User: The target is a DUF7344 domain-containing protein from Halostella: MVEQTQPFTRTHSIDTSTDVPLDDVFEALADERRRLILRRLREGDPPVSTGRLARELADDGEAAGSKRELETGLHHRDLPKLDDAGVVTYDPESKLVVDCRVEATEPYLDTAERMER

The starting design is a 76-residue minibinder: MTPEEILKSLIRFFGKKSKEVSSLIRRARRSGSSKDIEEVEKILRKMNFALYLIIASLRILIEEREGGRERERERR

Backbone model:
Amino acid sequence: MVEQTQPFTRTHSIDTSTDVPLDDVFEALADERRRLILRRLREGDPPVSTGRLARELADDGEAAGSKRELETGLHHRDLPKLDDAGVVTYDPESKLVVDCRVEATEPYLDTAERMER
Amino acid sequence: MTPEEILKSLIRFFGKKSKEVSSLIRRARRSGSSKDIEEVEKILRKMNFALYLIIASLRILIEEREGGRERERERR
């Protein structure tokens, strides 16, 4: 009897495809802060520490908050949500973004950037 | 992906979510529960972003069409 217990990890490791289900892509991209985070990760080439990512967001000035506030939000809220959606691989113990599925989100991020500058 | 391919994907996604949101709205109206209301809010955020991208994709396609006409004129 086959159980319907396809864990999220099967989605992360799609065998021959990098396709993240579009619902999960848009769950990840629906929030402006998460879009800023993904743009930074695209430029920074994982692995990237939460601390470095927070510093870059704070220095850029587009994200509201101090480095410390941004780092807290990244660790507790934003990166776990992006990991759940399958668009990043986040290791909360090491506080590292290990990988980013740029190809799954890039067409939509690029389109959004053309409207936003 | 080309702007046309992006647009087709967005239209399909938006159409699917539009049908789903109708069911979620009816459920939230019937139950009045905060959980059902939160589901409506969540799907509306996704649909709003999809609509934003549909508009962006259309602008890109229009700009490419207009830019092409201008380059043809300048070649004369």

Where do they meet?

Expert: The binder's first and second helices lie against a helical surface of the target. One part includes the target's Leu22, Phe26 and Leu29, along with the charged Asp23, Glu27 and Arg35. The other includes its Pro107, Tyr108, Thr111, Ala112, Arg114 and Met115. All the structures and binding effects here come from computation, not measurement. Each round compares a substitution in the binder with the reference, the best design up to that point.

User: What does A50R do in the first round?

Expert: The variant is predicted to bind much more weakly. The binder's Ala50, on the second helix, sits against the target's Phe26, and with arginine there is no reliable model of the complex. A long, charged side chain probably cannot fit where a methyl group meets an aromatic ring.

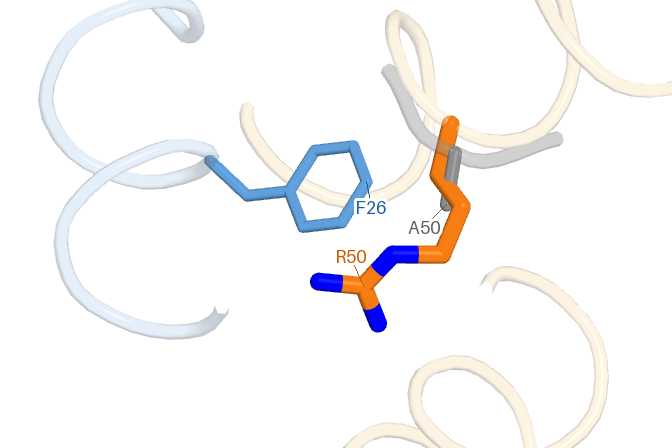
A50R beside the target's Phe26, with the old side chain in gray, the new one in orange and target residues in blue. These views use one predicted model apiece and draw its polar contacts as dashes; the text goes by what most predictions agree on, which may be fewer bonds.

User: How about I6V, on the first helix?

Expert: Predicted binding is about the same. The binder's Ile6 touches the target's Pro107 and Tyr108, while the shorter valine keeps only Tyr108. Elsewhere, the binder's Lys42 loses contact with the target's Glu27. Neither loss seems costly, but with no gain the reference stays.

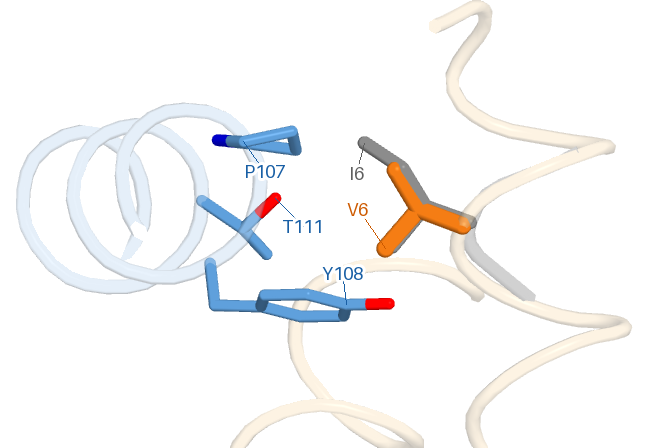
I6V with the target's Pro107, Tyr108 and Thr111.

User: And the same substitution on the second helix, I55V?

Expert: It leaves predicted binding essentially unchanged and is not kept. Isoleucine and valine both reach the target's Met115, so the extra carbon appears dispensable. The binder's Lys42 again slips away from the target's Glu27.

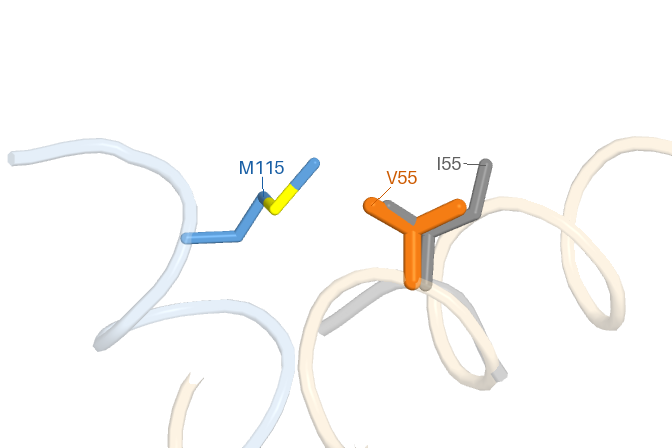
I55V next to the target's Met115.

User: What happens with F13K?

Expert: This design is predicted to bind far more weakly. From the first helix, the binder's Phe13 rests against the target's Leu22, Asp23 and Phe26. The lysine variant cannot be placed on the target with confidence. Although Asp23 offers an opposite charge, that presumably cannot make up for losing a broad ring against two hydrophobic neighbors.

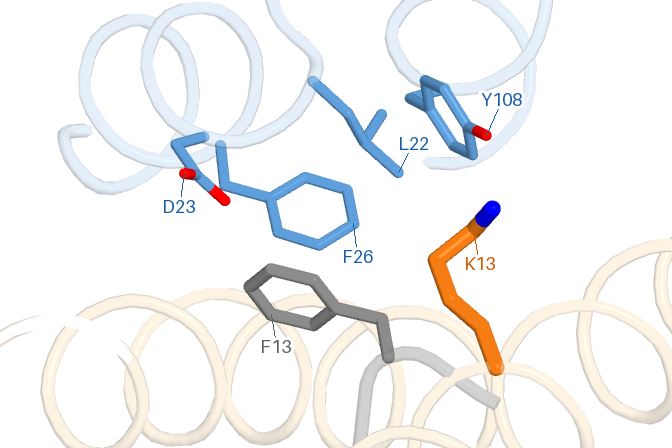
F13K among the target's Leu22, Asp23, Phe26 and Tyr108.

User: What does K46M do?

Expert: It is predicted to bind more tightly and becomes the reference. The binder's Lys46, on the second helix, forms salt bridges with the target's Asp23 and Glu27 and lies against Phe26 and Glu27. Methionine gives up the bridges but makes close contact with all of these residues. The binder's Ser9 also loses its hydrogen bond to the target's Tyr108. A flexible, nonpolar chain may suit the edge of Phe26 better, since a charge must shed water to sit there, a cost that salt bridges do not always repay.

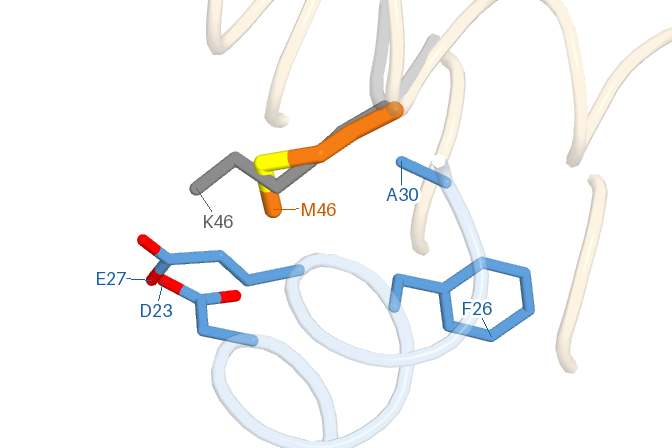
K46M with the target's Asp23, Phe26, Glu27 and Ala30.

User: What about methionine at position 13, F13M?

Expert: Here the design is predicted to bind more weakly, so Phe13 stays. Methionine still reaches the target's Leu22 and Phe26 but loses Asp23. Together with the lysine result, this suggests that a nonpolar side chain preserves the interface, while a flat aromatic ring fills the space better.

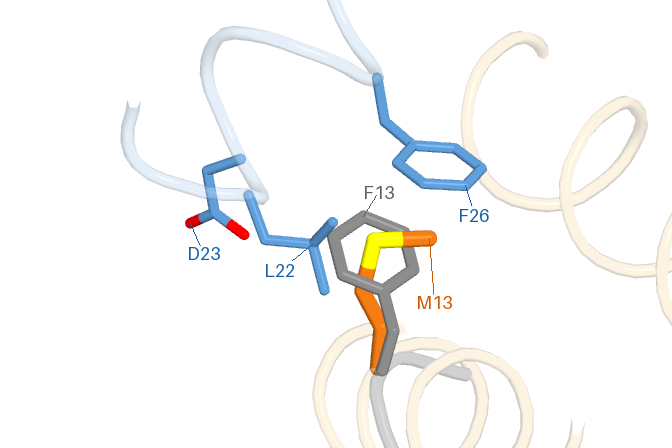
F13M facing the target's Leu22, Asp23 and Phe26.

User: How does A56G fare?

Expert: There is no clear change in predicted binding, and alanine is retained. The binder's Ala56, on the second helix, touches the target's Met115, whereas glycine only grazes Met115 and Thr111. The methyl group seems to contribute little.

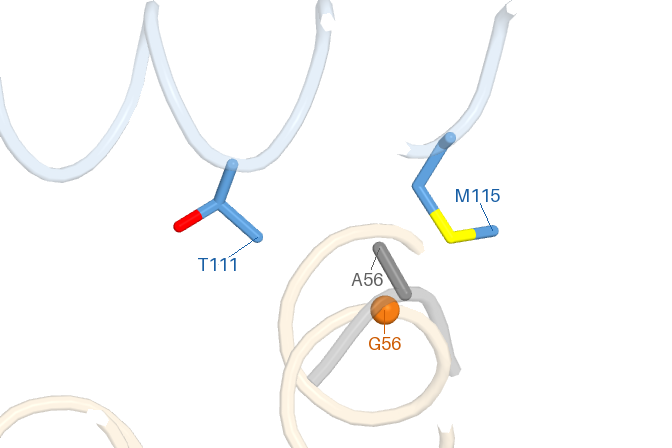
A56G near the target's Thr111 and Met115.

User: What about reversing a charge with R59D?

Expert: The variant is predicted to bind more weakly and is set aside. The binder's Arg59 lies along the target's Met115 from the second helix, and the short aspartate hardly reaches it. Elsewhere, the binder's Ser9 regains its hydrogen bond to the target's Tyr108 and the binder's Phe49 picks up the target's Ala30, while the binder's Leu53 loses the target's Phe26. With these shifts, either length or charge could be responsible.

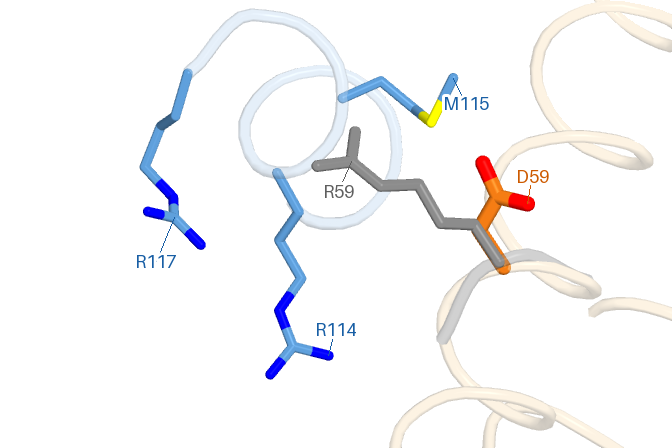
R59D with the target's Arg114, Met115 and Arg117.

User: What comes of S9I?

Expert: This one is predicted to bind more tightly, making K46M/S9I the reference. In the previous reference, the binder's Ser9 only brushes the target's Leu22 and Tyr108 from the first helix. Isoleucine settles against Leu22, although the binder's Ile6 loses the target's Pro107. The gain plausibly comes from giving a hydrophobic target residue a hydrophobic partner in place of a small polar one.

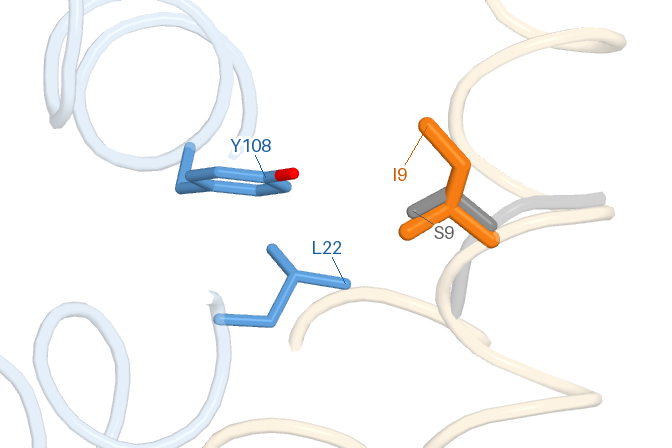
S9I beside the target's Leu22 and Tyr108.

User: And R59E, with the longer acidic side chain?

Expert: It too is predicted to bind more weakly, so arginine remains. Glutamate keeps the contact with the target's Met115. Meanwhile the binder's Ile6 recovers the target's Pro107, and the binder's Lys16 loses a salt bridge that it makes with the target's Asp23 in the reference. Since both acids do worse, reach alone is an unlikely explanation. Negative charge may be unfavorable here, though the contacts do not show why.

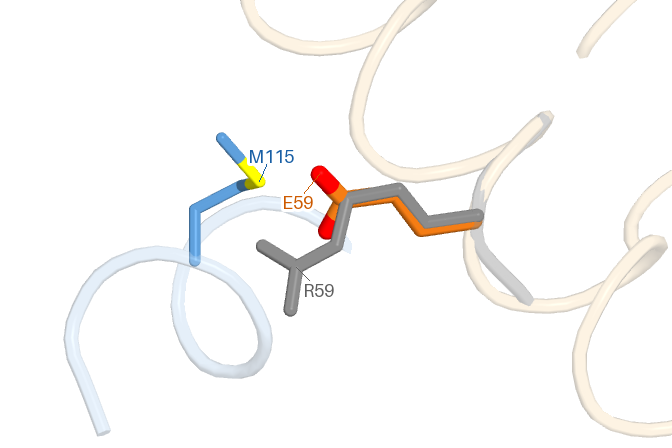
R59E near the target's Met115, with the old binder superimposed on the new pose.

User: What does S57A change?

Expert: Predicted binding holds about level, and the reference stands. At this second-helix position, serine and alanine both just skim the target's Thr111, so the hydroxyl appears to add little. The bridge from the binder's Lys16 to the target's Asp23 disappears here too, which suggests it is not essential.

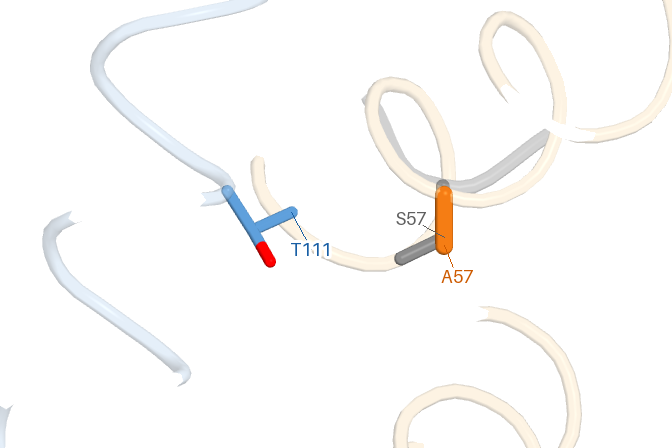
S57A next to the target's Thr111.

User: How does L53V turn out?

Expert: The design is predicted to bind more tightly, and the substitution joins K46M/S9I in the reference. The binder's Leu53, on the second helix, touches the target's Phe26, Tyr108, Thr111 and Ala112. Valine keeps only Tyr108 and Thr111, and the binder's Lys16 again loses its bridge to the target's Asp23. Those losses do not explain an improvement. One possibility is that leucine crowds this spot and a smaller side chain lets the helix sit more comfortably.

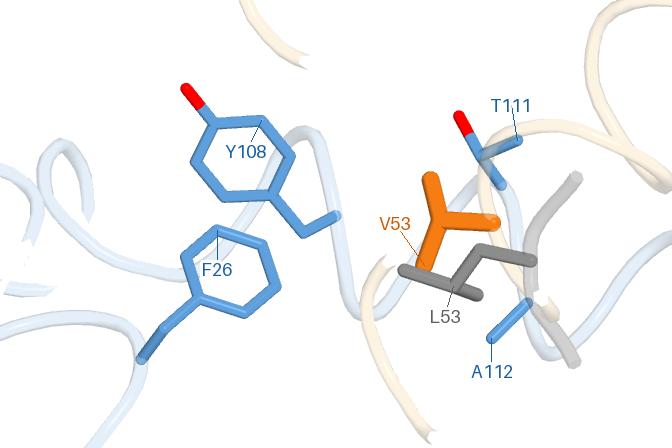
L53V among the target's Phe26, Tyr108, Thr111 and Ala112.

User: What about N48G?

Expert: It is predicted to bind about as well as the reference and is not adopted. Neither asparagine nor glycine makes lasting contact with the target from this second-helix position. The binder's Ile9 loses its hold on the target's Leu22 without an evident penalty, so that contact may not be the whole reason S9I helps.

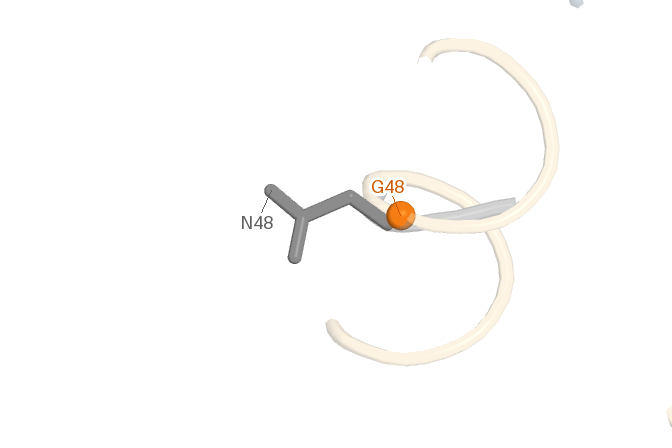
N48G, with no target residue near enough to be drawn.

User: What is the effect of F49I?

Expert: The variant is predicted to bind more weakly, so it is dropped. From the second helix, the binder's Phe49 spans both parts of the site, touching the target's Phe26, Leu29, Arg35 and Ala112. Isoleucine keeps the others but loses Ala112. It is hydrophobic, yet probably too small to fill the space as the ring does.

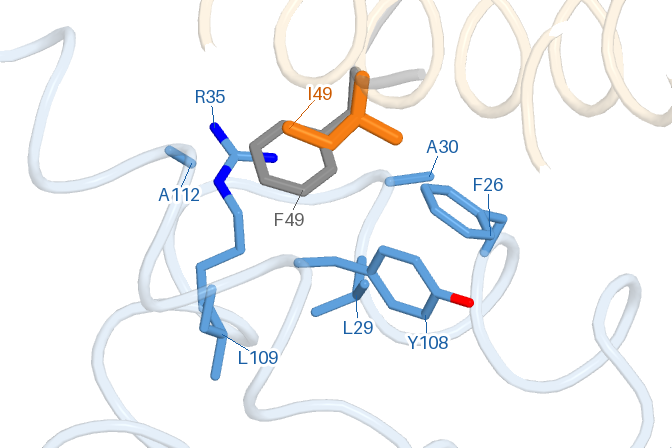
F49I surrounded by the target's Phe26, Leu29, Ala30, Arg35, Tyr108, Leu109 and Ala112.

User: And I55T?

Expert: Predicted binding is much the same, and Ile55 stays. Threonine touches the target's Met115, just as isoleucine and valine do. All are branched near the backbone, and the position seems indifferent to a smaller size or an added hydroxyl.

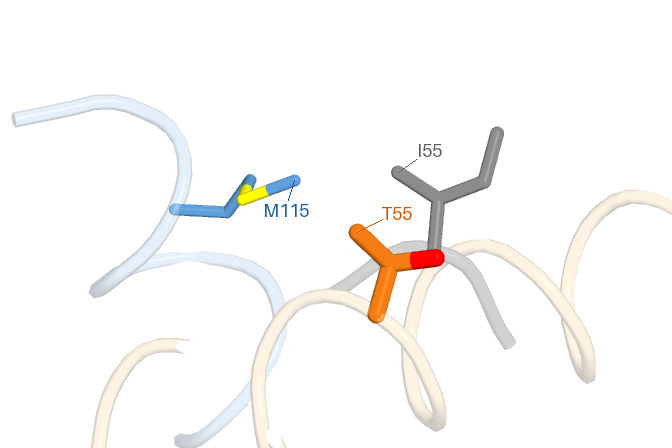
I55T beside the target's Met115.

User: What does F49N do?

Expert: This design is predicted to bind far more weakly and is not kept. No dependable bound arrangement emerges once asparagine replaces the ring that meets the target's Phe26, Leu29, Arg35 and Ala112. A small polar amide would likely leave a gap and find few hydrogen-bond partners. The milder loss with isoleucine suggests that both size and hydrophobicity matter.

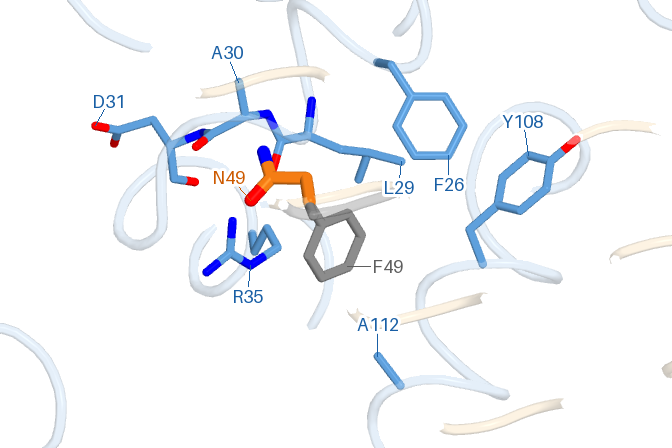
F49N laid onto the earlier design's pose, with target residues including Phe26, Leu29, Arg35 and Ala112.

User: How about F14Y?

Expert: It makes no appreciable difference to predicted binding, so the reference is unchanged. Unlike its neighbor Phe13, the binder's Phe14 has no persistent contact with the target, and neither does tyrosine. The added hydroxyl apparently has nothing to engage across the interface.

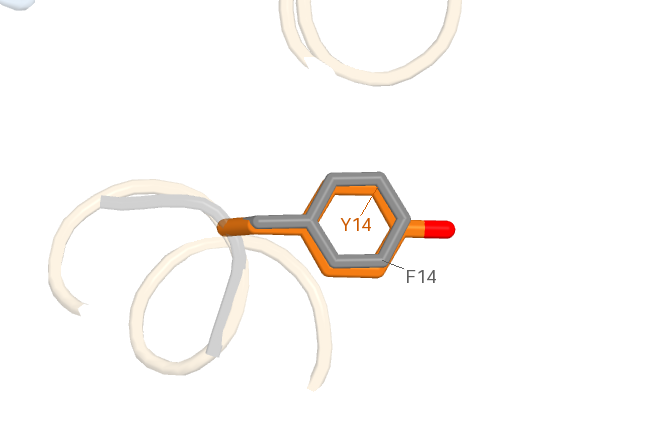
F14Y, with no target residue close enough to appear.

User: Which design comes out best overall?

Expert: The one carrying S9I/K46M/L53V, which is predicted to bind much more tightly than the starting design and has a confidently modelled interface. Its sequence is: MTPEEILKILIRFFGKKSKEVSSLIRRARRSGSSKDIEEVEKILRMMNFALYVIIASLRILIEEREGGRERERERR

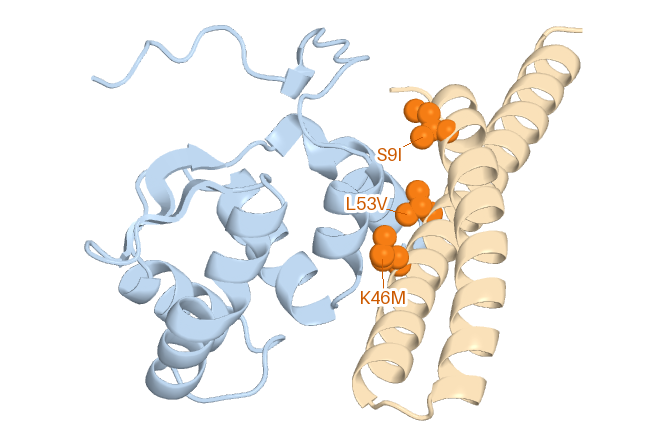
The whole final complex, with the target in pale blue, the binder in pale orange and the side chains changed by S9I/K46M/L53V as orange spheres.

User: So what does this target want from a binder?

Expert: The predictions favor a closely fitted hydrophobic surface around the target's Phe26, extending to its Leu22 and Tyr108. The binder's Phe13 and Phe49 appear to anchor it. Both do best as aromatic rings among the residues tried, with aliphatic replacements weakening predicted binding and charged or polar ones weakening it greatly. Next to them, the binder's position 50 favors small alanine over arginine.

Nonpolar side chains are also favored at the binder's positions 9 and 46: isoleucine toward the target's Leu22, and methionine against its Phe26, even at the cost of salt bridges. Bigger is not always better, since position 53 prefers valine to leucine against the target's Tyr108 and Thr111. The binder's Leu10, Lys17, Tyr52 and Ile60 also line the interface, but their importance is untested.

Binder positions 6, 55, 56 and 57 tolerate the modest changes tried, as do 14 and 48, which make no lasting contact. The predictions argue against shrinking either aromatic anchor or making it polar, forcing a large charged residue into position 50, or replacing the binder's Arg59 with an acid.